The starting design is a 70-residue minibinder that lays its first helix and the edge of its first strand against a NIPSNAP domain-containing protein from Gammaproteobacteria.

Target sequence: MMFEIRSYHYDPSKFAAYKKWAVDEAVPFLKANLNVVGFWLDDGSAVELTGSDPTPHKHGAANVTWIIKWESEADRDRGFEEVLGGEGWQDIWSRHPDADGYLQMEARFAEEI

Starting binder: GRRFVKVELASRRALPDGRAEVVFLLRDERGEPAPEPTIVYVPLNPEGRYDLLHAYQRASNVAVRLNAAQ

Folding the sequences together gives this model.
Amino acid sequence: MMFEIRSYHYDPSKFAAYKKWAVDEAVPFLKANLNVVGFWLDDGSAVELTGSDPTPHKHGAANVTWIIKWESEADRDRGFEEVLGGEGWQDIWSRHPDADGYLQMEARFAEEI
Amino acid sequence: GRRFVKVELASRRALPDGRAEVVFLLRDERGEPAPEPTIVYVPLNPEGRYDLLHAYQRASNVAVRLNAAQ
């Protein structure tokens, strides 16, 4: 069992179009076809950055975060091939507002305690 | 014209220059691949991993462009 935590710094000037596409098409599809723990979009609230070294990211705080639960590495490989490579996702992706808007993407892998 | 509707991972390998070479076949509605494979280069992190979802997105963009050109 593994969790994939994805955080994106999407271009803020393009984010409104991204949110519409995500809400209307992408997120419902991903939730229906993958074990999505959650999908979160920035709500405009101020970022609370603290700690002993509060160095911000170059592109600010991530404005897209989502988490996928995989049963195994093999399950992840199958999910990519069957869902992200499949016709359903390719159709939705063809309407993506701007693929160059992803300024930075991060994927972290974690275990549940 | 042909409409490419699937993105299939064919192979992947690490390159000496710190990138992964990821090769995709774009398949049409009949399951037939494009004449040339789609090759995507993505950075490897220090542990030798790369963002496979990003590679799929890059290949998906190629499919969008090919379909628009027809």
């Amino acid at each position: 069992m593994m969790f994939e935590i994805r955080s994106y710094h999407y271009d803020p000037s393009k984010f409104a179009a991204y949110k519409k596409w995500a809400v209307d098409e992408a997120v419902p599809f991903l939730k229906a076809n993958l074990n999505v723990v959650g999908f979160w979009l920035d709500d405009g609230s101020a970022v609370e950055l603290t700690g002993s070294d509060p160095t911000p990211h170059k592109h600010g705080a991530a404005n897209v975060t989502w988490i996928i639960k995989w049963e195994s590495e093999a399950d992840r490989d199958r999910g990519f091939e069957e869902v992200l490579g499949g016709e359903g996702w390719q159709d939705i992706w063809s309407r993506h507002p701007d693929a160059d808007g992803y300024l930075q993407m991060e994927a972290r892998f974690a275990e549940e305690i | 014209g042909r409409r490419f509707v699937k993105v299939e991972l064919a192979s992947r390998r690490a390159l000496p220059d710190g990138r992964a070479e990821v090769v995709f076949l774009l398949r049409d509605e009949r399951g037939e691949p494009a004449p040339e494979p789609t090759i995507v280069y993505v950075p490897l992190n220090p542990e030798g991993r790369y963002d496979l979802l990003h590679a799929y997105q890059r290949a998906s963009n190629v499919a969008v462009r090919l379909n628009a050109a027809q």

Along the binder's helix, L52, L53 and Y56 gather around target F80, while Q57, S60 and N61 meet target W93. On the strand, binder V7 makes a backbone hydrogen bond with target G85, and from a loop, binder D51 forms a salt bridge with target R6. All structures and binding changes here are computed predictions, not laboratory measurements. Each step substitutes binder residues in the running best and is compared with it.

Q: What happens with L to V at position 53 and N to Y at position 61?

A: The variant ranks worse. Valine keeps most of leucine's neighbours but no longer reaches target W66. Tyrosine gives up the hydrogen bond to target W93 and touches target A99 instead. Either loss could be responsible.

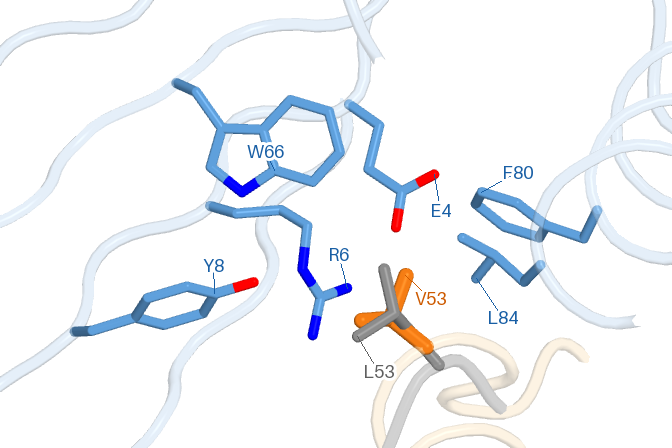
L to V at position 53 among target R6, W66, F80 and L84, with the old side chain gray, the new one orange and target residues blue. In every panel, a dashed line is a polar contact in that particular model; some don't hold up in repeat predictions, and the text doesn't count them.

Q: How about H to Q at position 54 and V to N at position 64?

A: Computed binding holds about level, and the starting design stays. Glutamine rests against target M105 as histidine did. Asparagine keeps valine's contact with target S94 and adds a hydrogen bond to target Q90, perhaps worth little because it replaces bonds to water.

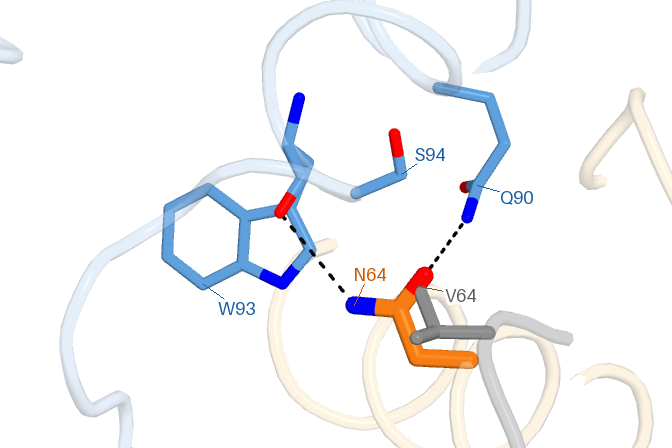
V to N at position 64, near target Q90, W93 and S94.

Q: What comes of H to N at position 54 and N to S at position 61?

A: This design is predicted to bind better and becomes the running best. Asparagine still meets target M105. Serine keeps the hydrogen bond to target W93 without lying against it, and binder V64 now touches that tryptophan. Smaller polar side chains may let the helix settle more comfortably, though neither substitution is isolated.

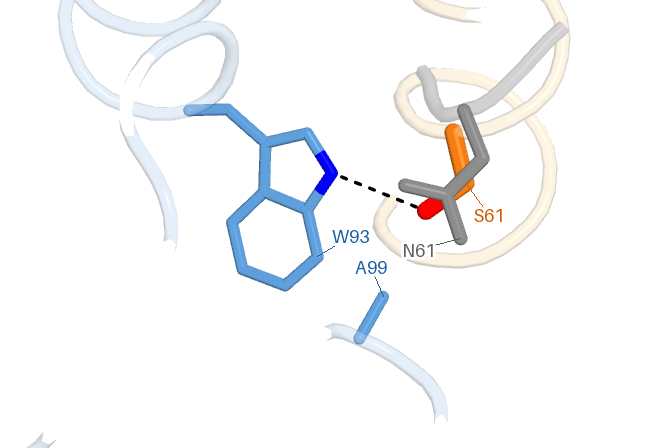
N to S at position 61, with target W93 and A99.

Q: What follows from V to Y at position 7 and R to Y at position 49?

A: The variant ranks far worse. Valine supplied the backbone bond to target G85, and arginine paired with target E73 and touched target F109. The variant cannot be placed reliably on the target, so its contacts are unknown. A bulky ring may crowd the strand's edge, and tyrosine cannot replace arginine's charge.

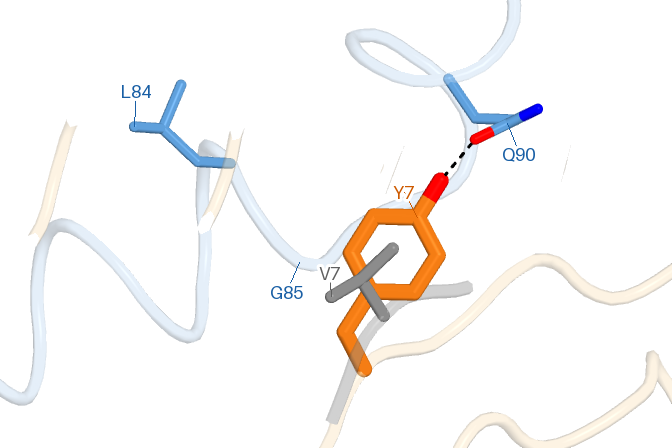
V to Y at position 7, beside target L84, G85 and Q90.

Q: And V to L at position 42 with V to A at position 62?

A: Computed binding goes up, and both substitutions are carried forward. Neither position 42, on the third strand, nor position 62, on the helix, holds a steady contact with the target before or after. Binder S60 gains a backbone hydrogen bond to target Q90 while some other contacts fade. The contacts leave the gain largely unexplained; the binder's own packing may have shifted.

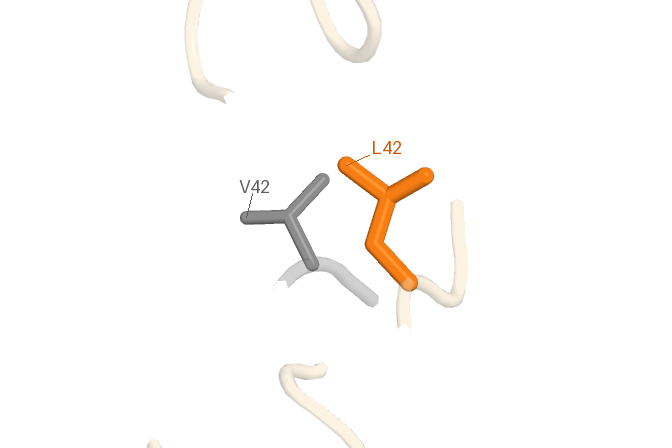
V to L at position 42, with no target residue near enough to draw.

Q: How does the design fare with L to Y at position 52 and A to M at position 63?

A: It is predicted to bind worse. Tyrosine meets target F80 just as leucine did, and methionine leans on target Q90, which alanine only grazed. Meanwhile binder S60 loses its backbone bond to that glutamine, and binder K6 leaves target E87. The added bulk may nudge the helix out of place.

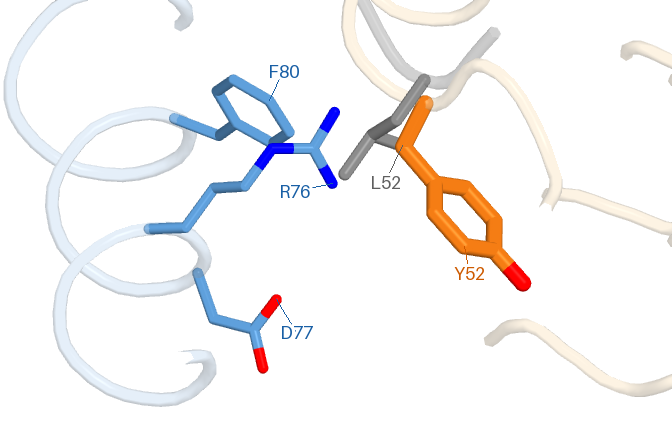
L to Y at position 52, near target R76, D77 and F80.

Q: What about L to D at position 53 and S to R at position 60?

A: Computed binding goes down. Aspartate forms a salt bridge with target R6 but loses target W66 and L84. Arginine trades serine's side-chain hydrogen bond to target Q90 for one to the backbone of target L84. A charge in an oily patch is costly to strip of water, and the new salt bridge may not repay that cost.

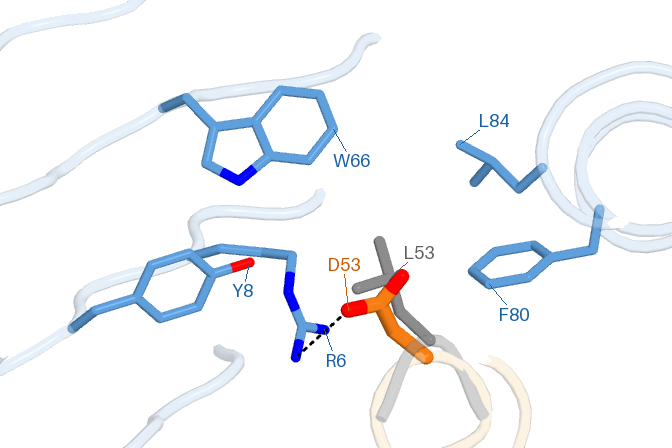
L to D at position 53, among target R6, W66, F80 and L84.

Q: What is the effect of P to D at position 16 and R to Q at position 58?

A: The design ranks better and becomes the running best. Position 16 lies in a loop and position 58 on the helix, and neither steadily touches the target in either form. Contacts do not explain this step. Both substitutions make the binder's net charge more negative, which might matter, as might a change in the loop's shape.

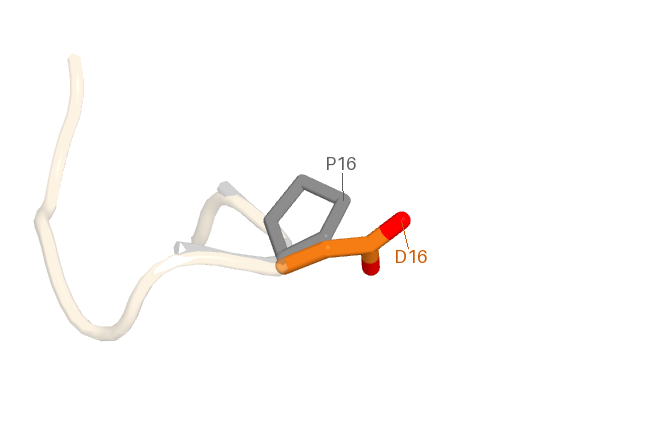
P to D at position 16, with no target residue within drawing distance.

Q: What happens with K to H at position 6 and Q to R at position 57?

A: Computed binding falls sharply. Lysine lay against target E87 and glutamine against target W93, but the variant has no dependable placement for comparison. Histidine may serve poorly beside the acidic glutamate, or arginine may be too long for the space by the tryptophan.

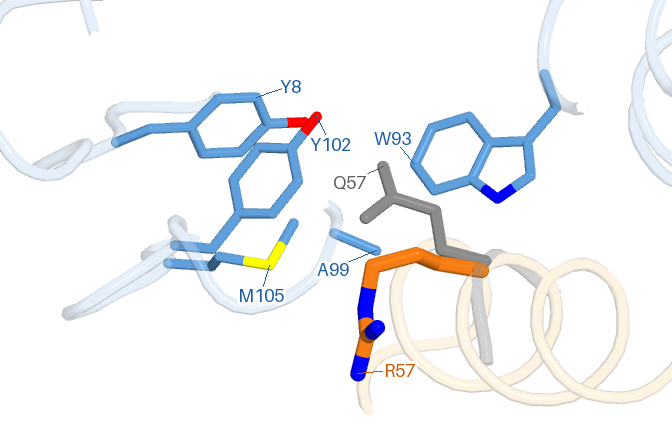
Q to R at position 57, laid onto the earlier design's pose, near target Y8, W93, Y102 and M105.

Q: How about V to S at position 7 and R to I at position 12?

A: The variant ranks far worse, and again its position on the target is uncertain. On this strand, valine bonded to target G85 and arginine formed a salt bridge with target D77. Isoleucine cannot make that bridge. Serine could make the backbone bond, but it favors a strand less than valine does, so both substitutions are plausible causes.

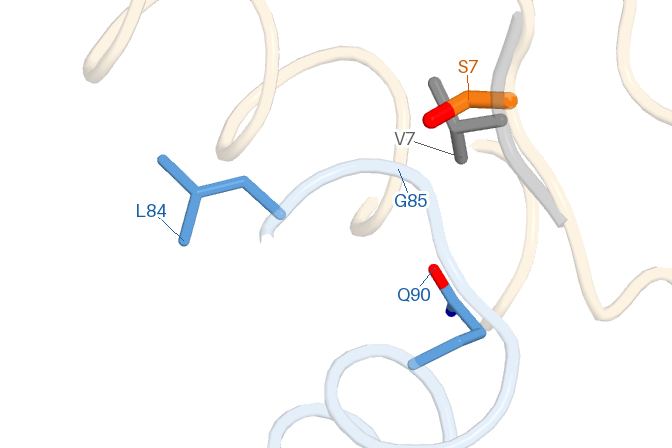
V to S at position 7, laid onto the earlier design's pose, beside target L84, G85 and Q90.

Q: What comes of Q to Y at position 57 and S to Y at position 60?

A: The design is predicted to bind far worse. Both rings keep contact with target W93 and find new hydrogen bonds, binder Y57 to target Y8 and binder Y60 to target L84 and W89. Yet serine's side-chain bond to target Q90 is gone, and binder L53 loses target W66 and L84. The rings may prop the helix away from its hydrophobic seat.

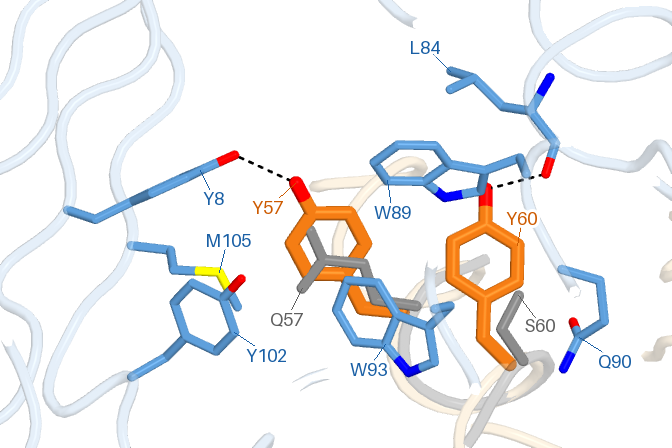
Q to Y at position 57 and S to Y at position 60, with target Y8, L84, W89, Q90 and W93.

Q: And S to E at position 60 with A to Y at position 63?

A: Computed binding drops steeply. Glutamate bonds to target W89, but serine's hydrogen bonds to target Q90 disappear. Tyrosine presses on that glutamine where alanine scarcely reached it. This part of the helix may have little room for larger side chains.

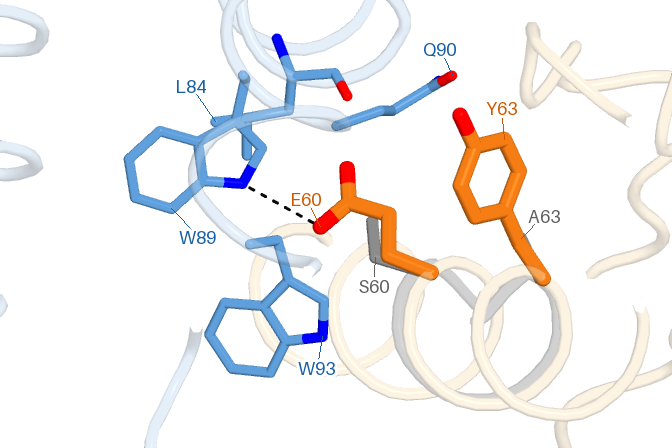
S to E at position 60 and A to Y at position 63, near target W89, Q90 and W93.

Q: What follows from Y to F at position 50 and V to D at position 64?

A: The variant ranks about the same, leaving the running best unchanged. Neither ring at loop position 50 has a lasting target contact. Aspartate, like asparagine earlier, stays against target S94 and bonds to target Q90, suggesting that position 64 tolerates small polar groups.

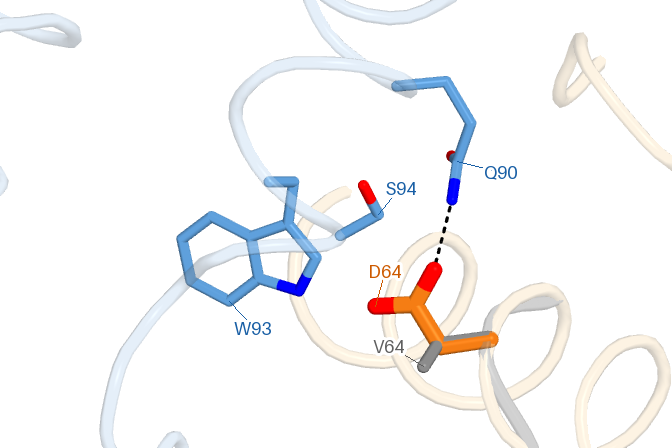
V to D at position 64, with target Q90, W93 and S94.

Q: How does the design fare with D to E at position 51 and L to V at position 52?

A: It ranks worse. Glutamate has aspartate's charge but loses the salt bridge to target R6, which gains a hydrogen bond from binder N54. Valine still touches target F80. The lost bridge is a likely cause, since ion pairs depend on reach as well as charge, though the shorter valine may contribute.

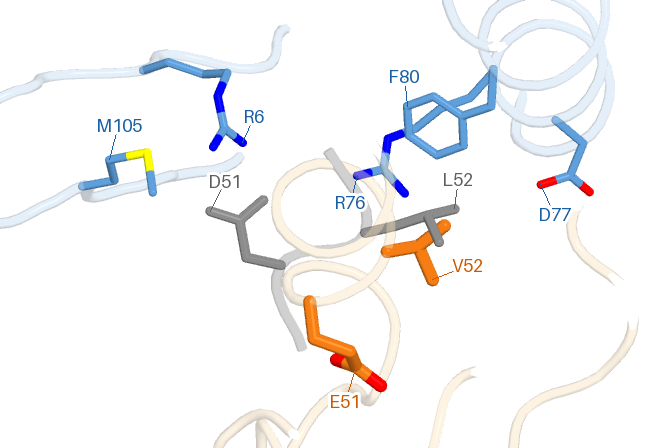
D to E at position 51 and L to V at position 52, near target R6, R76 and F80.

Q: What about V to I at position 7 and S to I at position 60?

A: The variant is predicted to bind far worse. Binder I7 keeps the backbone bond to target G85, and nearby binder residues add bonds to target E87. Binder I60 lies against target W89, Q90 and W93 but loses serine's hydrogen bonds. Oily contact appears a poor exchange for that polar fit.

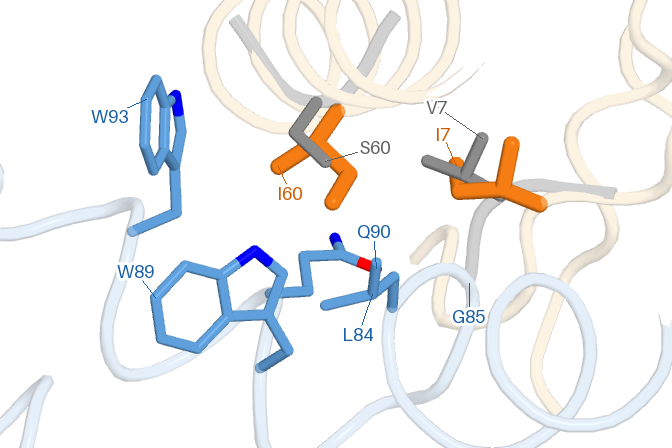
V to I at position 7 and S to I at position 60, with target G85, W89, Q90 and W93.

Q: What is the effect of K to G at position 6 and V to F at position 64?

A: Computed binding goes down. Glycine loses lysine's contact with target E87, only brushes target G85 and Q90, and may loosen the strand. Phenylalanine meets target S94 as valine did, finding no new partner. Binder S60 also loses its backbone bond to target Q90.

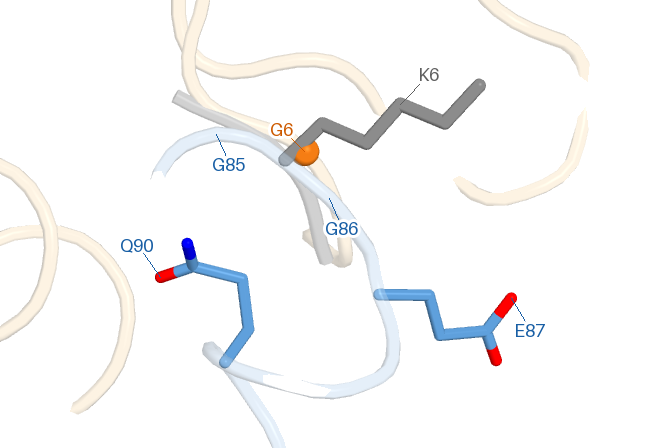
K to G at position 6, beside target G85, G86, E87 and Q90.

Q: What happens with V to I at position 7 and A to Y at position 63?

A: The design ranks worse. Isoleucine keeps the bond to target G85, and both new side chains lean on target Q90, which loses its backbone bond with binder S60. Binder K6 also leaves target E87. Each substitution fared worse still when paired with a change at position 60, which hints at the serine's importance.

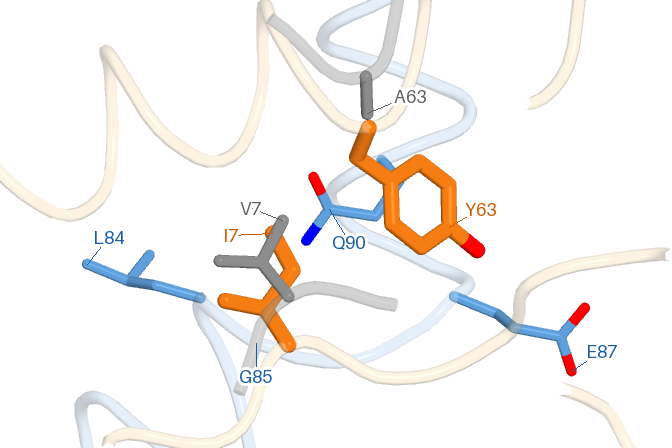
V to I at position 7 and A to Y at position 63, near target G85, E87 and Q90.

The best design overall carries D16, L42, N54, Q58, S61 and A62, and is predicted to bind far better than the start.

Final binder: GRRFVKVELASRRALDDGRAEVVFLLRDERGEPAPEPTIVYLPLNPEGRYDLLNAYQQASSAAVRLNAAQ

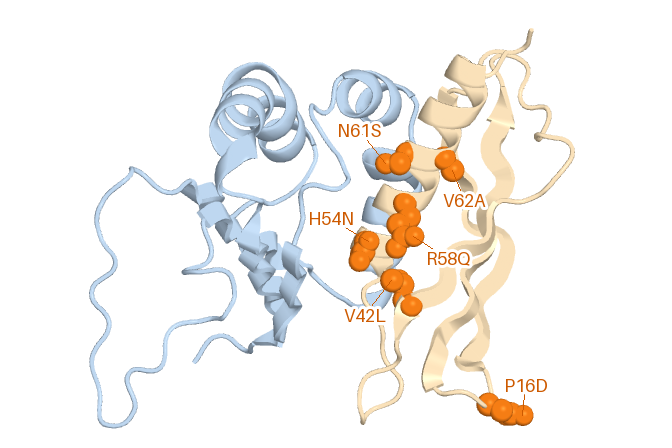
The whole final complex, with the target pale blue, the binder pale orange and side chains that differ from the start as orange spheres.

Because substitutions came in pairs, lessons about single positions are inferences. The predictions favor a hydrophobic group of binder L52, L53 and Y56 around target F80, with L53 long enough to reach target W66 and L84. By target Q90 and W93 they favor modest polar side chains, binder Q57, S61 and especially S60, with a small alanine at position 63. They also favor binder V7 bonded to target G85, K6 beside target E87, and salt bridges from binder D51 to target R6 and from binder R12 to target D77.

Binder positions 54 and 64 accept some polar variety, and positions away from the interface are worth exploring. The predictions disfavor added bulk along the helix's contact face, a shorter or charged residue at position 53, and new contacts bought at the expense of the existing fit.